The target is a DUF4329 domain-containing protein from Gammaproteobacteria.

Target sequence: MRHGRTFSNSLKFKTQHDAAFYALRINSTSISENREHGGLIYRNSDGSYSFTGPTAGDKRSVDPRNAPAPNGANVTAYYHTHGAYNLKYNDEDFSTNGDIPYAKRNKMNGYLATPMGKIKYYDYTNDVIKVLQQ

Starting binder: SPDVEIDVNPRELMGQPGFLIQLLFFILDQTPDDDEIRAMARELLRAAQGGTLDEASLRLLERLLEKVKAYAERVAAAGIPGRLFIEVRIHHN

Predicted structure:
């Protein structure tokens, strides 16, 4: 019996980076609202990538899992924003006390859109940060 | 194979305003030369951001997606350099 399947809306991109790049267009909203947004990135069975969310957080945090992937999806990364520029905090980097441990604990690469508009990537396997978009 | 596939059910989108906003931004980014599509997308964006999506919004969204699908087919057929090849799949209940 094949009843009751819920359709999952998606934008399907050829690469993980492309999925993250388009999801992080929410960064202008995050800056204007001064609150974080985020979600997950998963690989589809055909090898394409999709994003969930964004889900809204607060000034200093978001839980990407509040925008869950479809049941059984292969989650490969998370993405989030850091809101508006703040003189008291280094919002231009992945936080060493939050973002990086989260990525390592969950075995996910990370994507960050910064208040200055950069997109950064954290490779949890190699513990390397790259700037993908200035 | 397309560069991006839009694979959506409009009725389900009404319950996912965050995703709908991202989709509408993507549509606006990809349709610089179609004033009708852009006007429809902006109207829906205002409603989604304002929390006022309703049954008329659903009908507008359905019309928008069909127009975006036709637009994407024209762009793909024309082979315009630098433009994304977008495939649109619209599901109905």
């Amino acid at each position: 019996m094949r009843h009751g399947r819920t359709f999952s809306n998606s934008l399907k991109f050829k690469t993980q980076h492309d999925a993250a790049f388009y999801a992080l267009r929410i960064n202008s909203t995050s800056i204007s609202e001064n609150r974080e947004h985020g979600g997950l990135i998963y690989r589809n069975s055909d090898g394409s990538y999709s994003f969930t969310g964004p889900t809204a957080g607060d000034k200093r945090s978001v839980d990407p899992r509040n925008a869950p992937a479809p049941n059984g999806a292969n989650v490969t990364a998370y993405y989030h924003t850091h809101g508006a520029y703040n003189l008291k905090y280094n919002d231009e980097d992945f936080s060493t006390n939050g973002d990086i441990p989260y990525a390592k604990r969950n075995k996910m690469n990370g994507y960050l859109a910064t208040p200055m508009g950069k997109i950064k990537y954290y490779d949890y396997t190699n513990d390397v940060i790259k700037v993908l978009q200035q | 194979s397309p560069d991006v596939e839009i694979d959506v059910n409009p009725r389900e989108l009404m319950g996912q305003p965050g995703f709908l906003i991202q989709l509408l931004f993507f549509i606006l980014d990809q349709t610089p030369d179609d004033d009708e599509i852009r006007a429809m997308a902006r109207e829906l964006l205002r409603a989604a951001q304002g929390g006022t999506l309703d049954e008329a919004s659903l009908r507008l969204l359905e019309r928008l997606l069909e127009k975006v699908k036709a637009y994407a087919e024209r762009v793909a057929a024309a082979g315009i350099p630098g433009r994304l090849f977008i495939e649109v799949r619209i599901h109905h209940n």

All structures and binding outcomes here are computational predictions, and none has been measured.

## Trial 1: Val8 to Glu

Swapping Val8 to Glu in the binder's first strand scores far below the starting design. Valine rests against target Asn9, whereas the variant cannot be placed reliably. A charge is probably costly in this close contact.

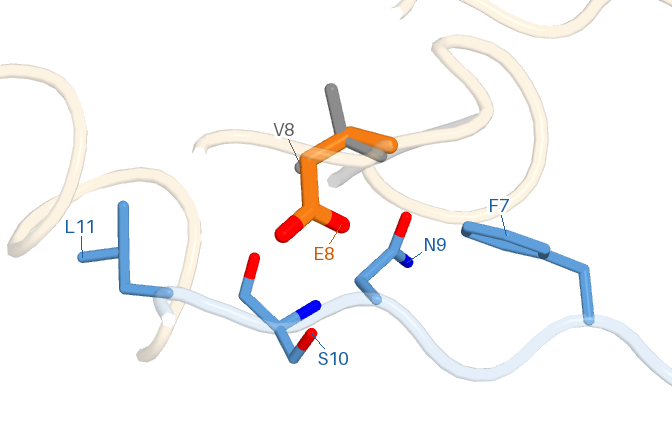
Val8 to Glu overlaid on the earlier pose, with the old side chain gray, the new one orange, and target Phe7, Asn9, Ser10 and Leu11 blue. Throughout, dashed lines are the polar contacts of just the one model drawn; the description keeps to bonds found in a majority of the models.

## Trial 2: Ile6 to Asn

Ile6 to Asn, in the same strand, is expected to reduce affinity sharply. Isoleucine meets target Leu11, and no dependable binding arrangement emerges with asparagine. A polar amide likely makes a poor partner for leucine.

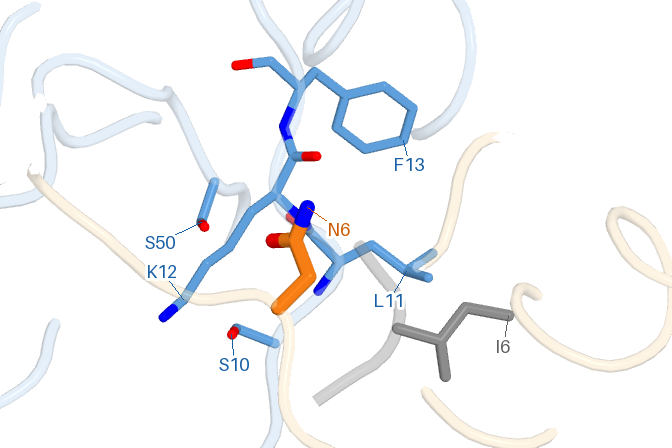
Ile6 to Asn on the earlier pose, near target Ser10, Leu11, Lys12 and Phe13.

## Trial 3: Phe19 to Asn

With Phe19 to Asn in the second helix, computed binding goes down. The ring lies against target Asn9 and Ser10, which the smaller asparagine only grazes. Contacts also shift along the binder's first strand, where Ile6 loses target Leu11.

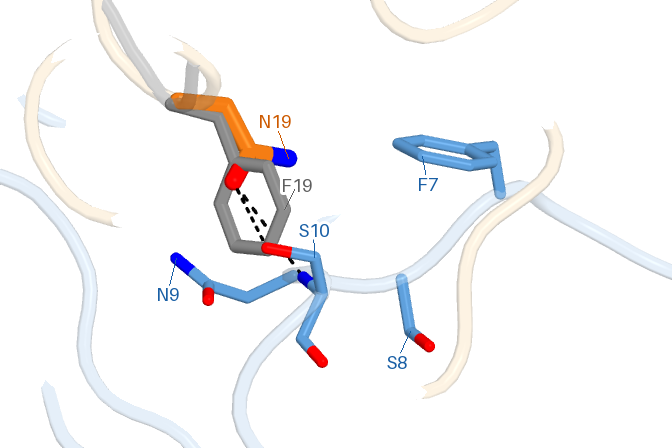
Phe19 to Asn beside target Phe7, Ser8, Asn9 and Ser10, with the old binder overlaid on the new pose.

## Trial 4: Asp34 to His

The loop swap Asp34 to His scores far above the starting design and becomes the incumbent. Neither residue keeps contact with the target, and binder Asp7 loses its packing against target Lys12. The swap removes a negative charge, but the contacts do not explain the gain.

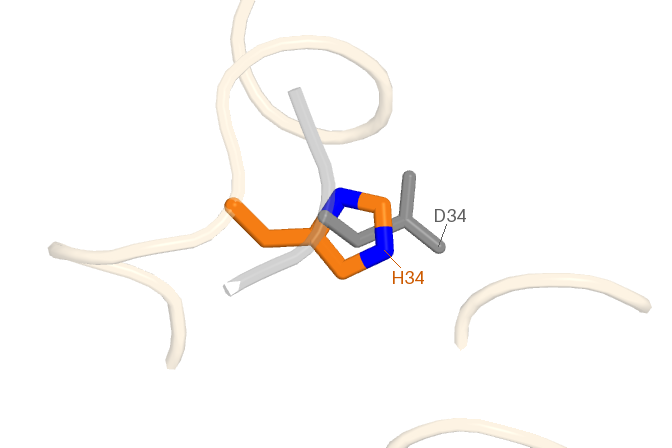
Asp34 to His, with no target residue close enough to draw.

## Trial 5: Phe19 to Val

Computed binding drops steeply with Phe19 to Val. Valine does not keep the ring's contacts with target Asn9 and Ser10, and binder Asn9 loses target Phe7. This side chain seems too short to reach across from the helix.

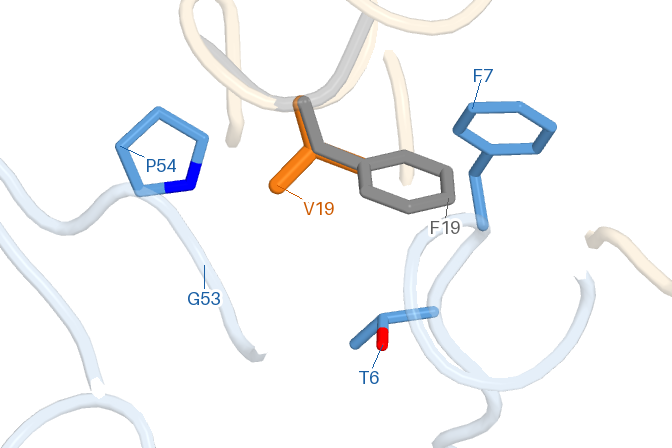
Phe19 to Val with target Thr6, Phe7, Gly53 and Pro54, the old binder overlaid on the new pose.

## Trial 6: Ile6 to Met

Ile6 to Met scores level with the incumbent and is not kept. Methionine preserves the contact with target Leu11. Together with the asparagine result, this suggests that nonpolar character matters more here than exact shape.

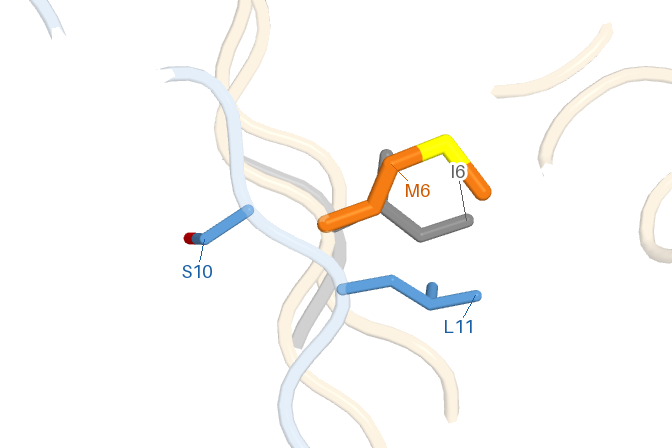
Ile6 to Met beside target Ser10 and Leu11.

## Trial 7: Phe19 to Thr

Phe19 to Thr is expected to reduce affinity greatly. The ring that meets target Asn9 and Ser10 is gone, and the binder's placement becomes uncertain. All three replacements sacrifice bulk. Threonine and valine also branch near the backbone, which helices disfavor, perhaps explaining why they fare worse than asparagine.

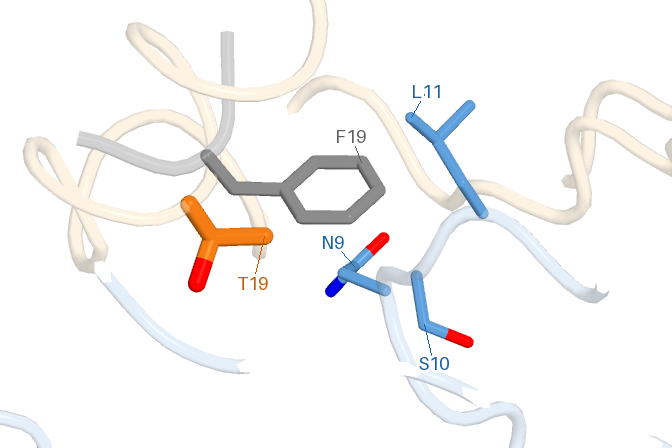
Phe19 to Thr near target Asn9, Ser10 and Leu11.

## Trial 8: Phe25 to Leu

Phe25 to Leu, in the second helix, leaves computed binding about unchanged, so phenylalanine stays. The ring has no persistent target contact in this incumbent, and leucine merely brushes target Arg25, so little appears to be at stake.

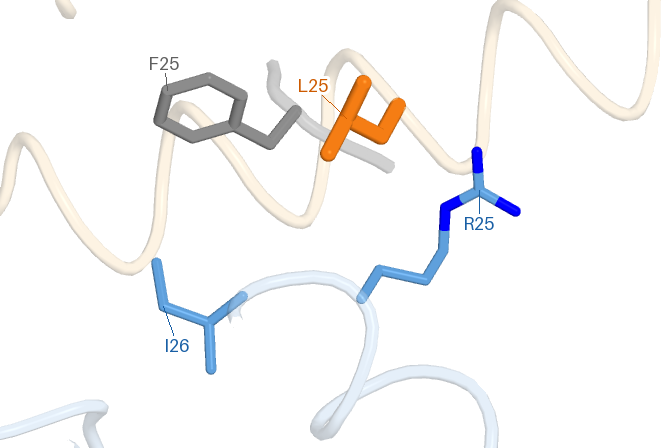
Phe25 to Leu beside target Arg25 and Ile26.

## Trial 9: Gln16 to Lys

The loop swap Gln16 to Lys is expected to enhance affinity and joins His34 in the incumbent. Glutamine's hydrogen bond to target Asn9 gives way to a glancing contact. Meanwhile, binder Ile21 gains contact with target Ile26, and binder Gln22 hydrogen-bonds to target Tyr79. The benefit may come from this better seating of the second helix.

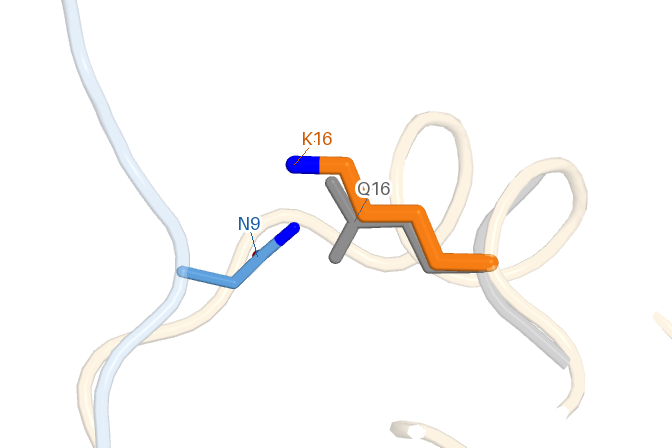
Gln16 to Lys near target Asn9, with the old binder overlaid on the new pose.

## Trial 10: Asn9 to Leu

Changing the binder's loop residue Asn9 to Leu sends computed binding far down. Leucine retains both the contact with target Phe7 and the backbone hydrogen bond to target Asn9. The damage may be indirect, since binder Ile21 and Gln22 lose their packing against target Ile26, and Gln22 also against target Ala23.

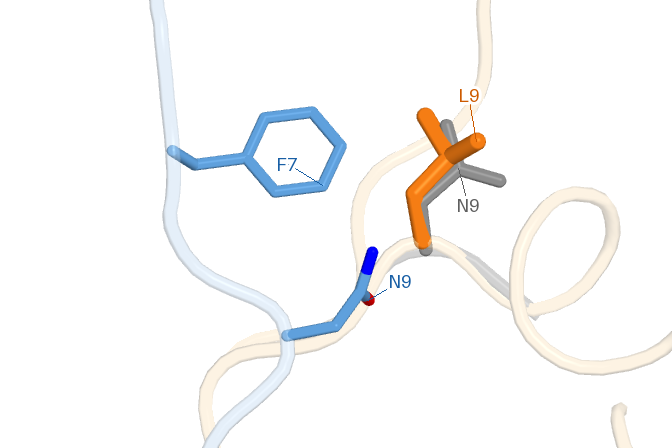
Binder Asn9 to Leu beside target Phe7 and Asn9, with the old binder overlaid on the new pose.

## Trial 11: Gln30 to Asn

Computed binding goes up with Gln30 to Asn in the second helix, and the swap is carried forward. The shorter amide gives up a hydrogen bond to target Tyr22 and only skims that residue, while binder Leu23 loosens from target Leu11. These losses do not account for the improvement.

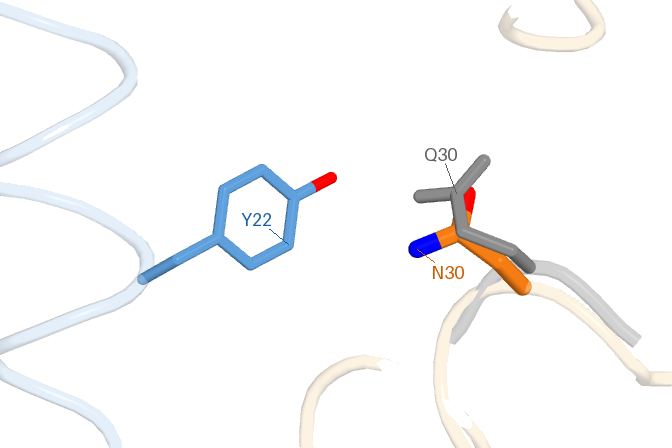
Gln30 to Asn beside target Tyr22.

## Trial 12: Leu23 to Lys

Leu23 to Lys, in the same helix, scores far below the incumbent. Although leucine has only marginal contact with target Leu11, the lysine variant yields no trustworthy complex. Its charge is probably unwelcome in these nonpolar surroundings.

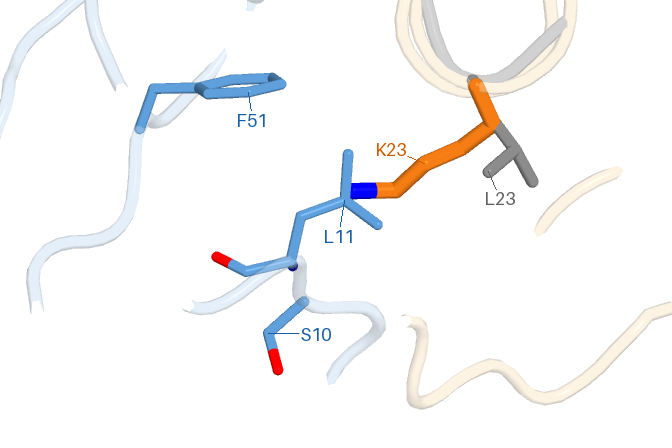
Leu23 to Lys on the earlier pose, near target Ser10, Leu11 and Phe51.

## Trial 13: Phe26 to Ile

A large drop in computed binding follows Phe26 to Ile in the second helix. Isoleucine still meets target Phe13 and Tyr22 and even adds target Leu11, so the contacts alone do not explain it. A flat ring may fit the two aromatic partners better than a branched chain.

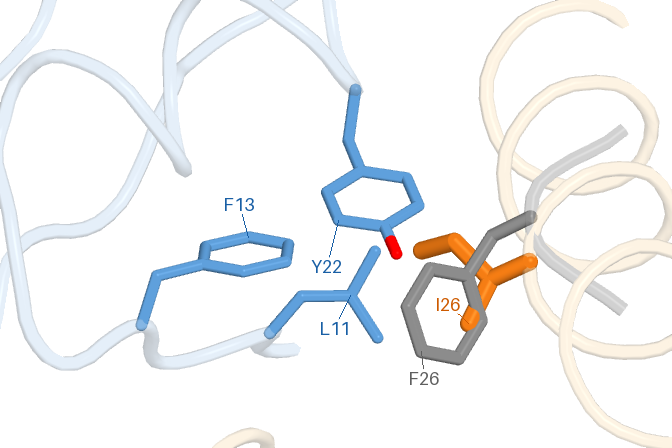
Phe26 to Ile among target Leu11, Phe13 and Tyr22.

## Trial 14: Gln22 to His

Gln22 to His, also in the second helix, is expected to reduce affinity substantially. Glutamine nestles among target Ala23, Ile26, Phe51 and Pro54, hydrogen-bonding to the Ala23 backbone and to target Tyr79. Histidine loses both bonds and the Ala23 contact, while binder Ile21, Phe25 and Phe26 also lose contacts. The rigid ring may unseat the helix.

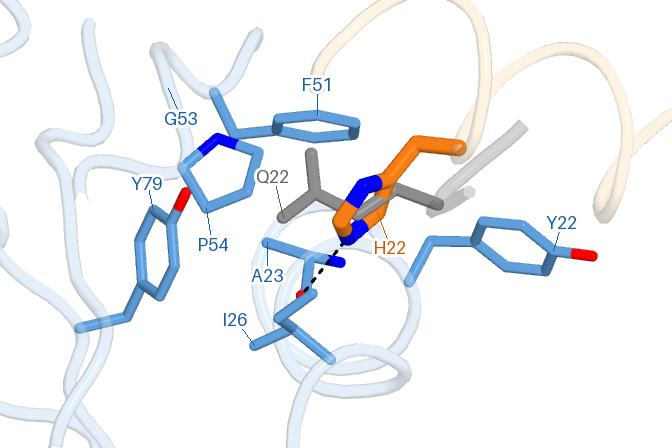
Gln22 to His among target Ala23, Ile26, Phe51, Pro54 and Tyr79.

## Trial 15: Gln22 to Ile

With Gln22 to Ile, computed binding holds about steady, and the incumbent stands. Isoleucine also lacks the hydrogen bonds, but it keeps glutamine's packing partners and adds target Tyr22. A good nonpolar fit can apparently replace those bonds, which points to shape as histidine's problem.

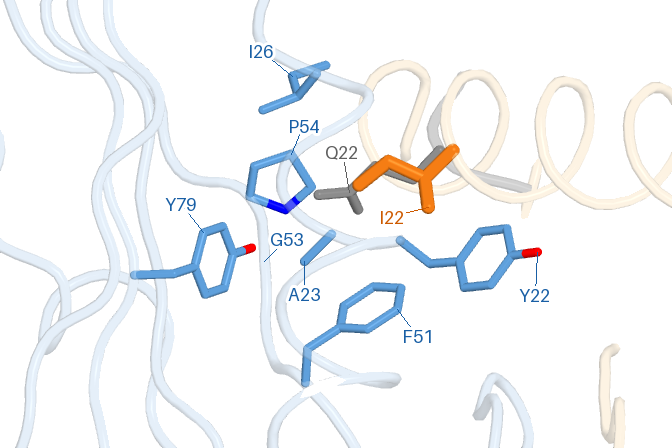
Gln22 to Ile among target Tyr22, Ala23, Ile26, Phe51 and Pro54.

## Trial 16: Asp29 to Gln

Asp29 to Gln, in the second helix, scores far below the incumbent. Aspartate leans on target Tyr22 and forms a salt bridge with target Arg25, while neutral glutamine hardly reaches either. Binder Ile21 and Gln22 also lose target Ile26, suggesting that the charge pair helps anchor the helix.

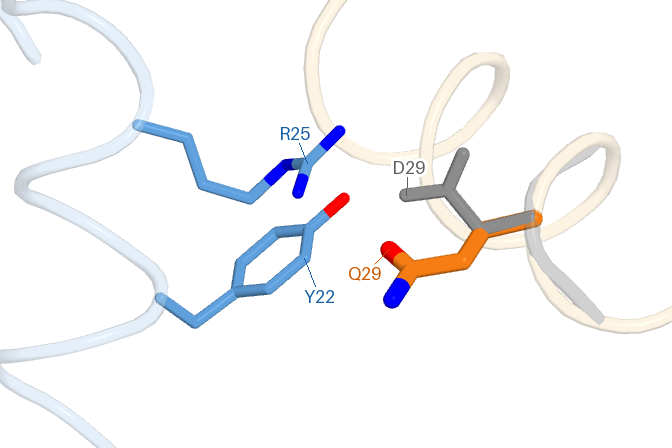
Asp29 to Gln beside target Tyr22 and Arg25, with the old binder overlaid on the new pose.

## Trial 17: Lys16 to His

The loop swap Lys16 to His is expected to leave affinity much the same, so lysine remains. Histidine trades a faint contact with target Asn9 for packing against target Phe7, and binder Glu12 gains contact with that ring and hydrogen bonds to target Ser8. These additions bring no clear benefit. Since histidine is mostly neutral, lysine's charge may not be essential.

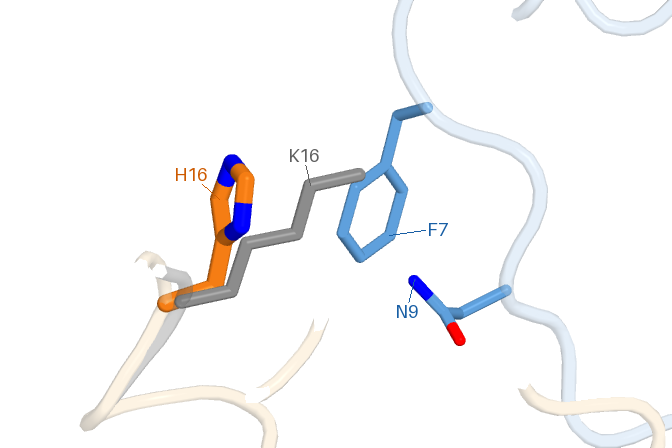
Lys16 to His near target Phe7 and Asn9.

## The final design

The best design carries Asp34 to His, Gln16 to Lys and Gln30 to Asn. It scores far above the start, with a confidently predicted interface.

Final binder: SPDVEIDVNPRELMGKPGFLIQLLFFILDNTPDHDEIRAMARELLRAAQGGTLDEASLRLLERLLEKVKAYAERVAAAGIPGRLFIEVRIHHN

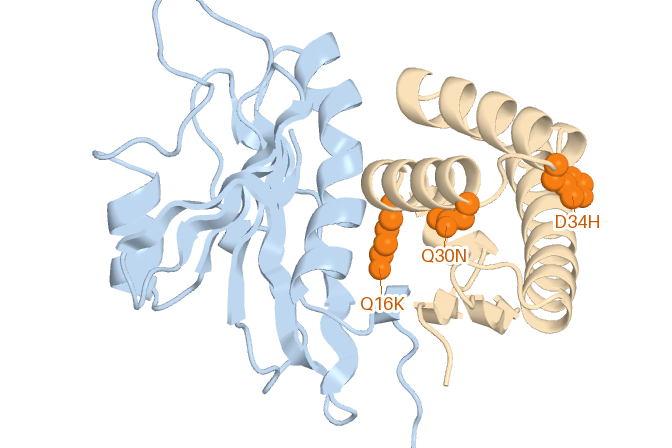
The final complex, with the target pale blue, the binder pale orange, and the swapped side chains Lys16, Asn30 and His34 as orange spheres.

## What the predictions favor

The predictions favor a binder that pairs a strand with the target and lays a helix alongside. Binder Asp3, Glu5 and Asp7 make backbone hydrogen bonds to target Lys14, Lys12 and Ser10, respectively, and Asp3 adds a salt bridge to Lys14. Along this part of the binder, position 6 suits nonpolar isoleucine or methionine, position 8 prefers valine to glutamate, and position 9 prefers asparagine to leucine.

On the helix, aromatic rings are favored at position 19, against target Asn9, Ser10 and Phe51, and at position 26, against target Phe13 and Tyr22. Position 22 accepts glutamine or isoleucine in the pocket around target Ile26, Phe51 and Pro54. Position 29 favors aspartate opposite target Arg25, while position 25 tolerates phenylalanine or leucine.

The predicted gains come from positions with little or no final target contact: histidine at 34, lysine or histidine at 16, and asparagine at 30. The changes to avoid are glutamate at 8, lysine at 23, a polar amide at 6, leucine at 9, smaller nonaromatic side chains at 19 or 26, histidine at 22, and loss of the negative charge at 29.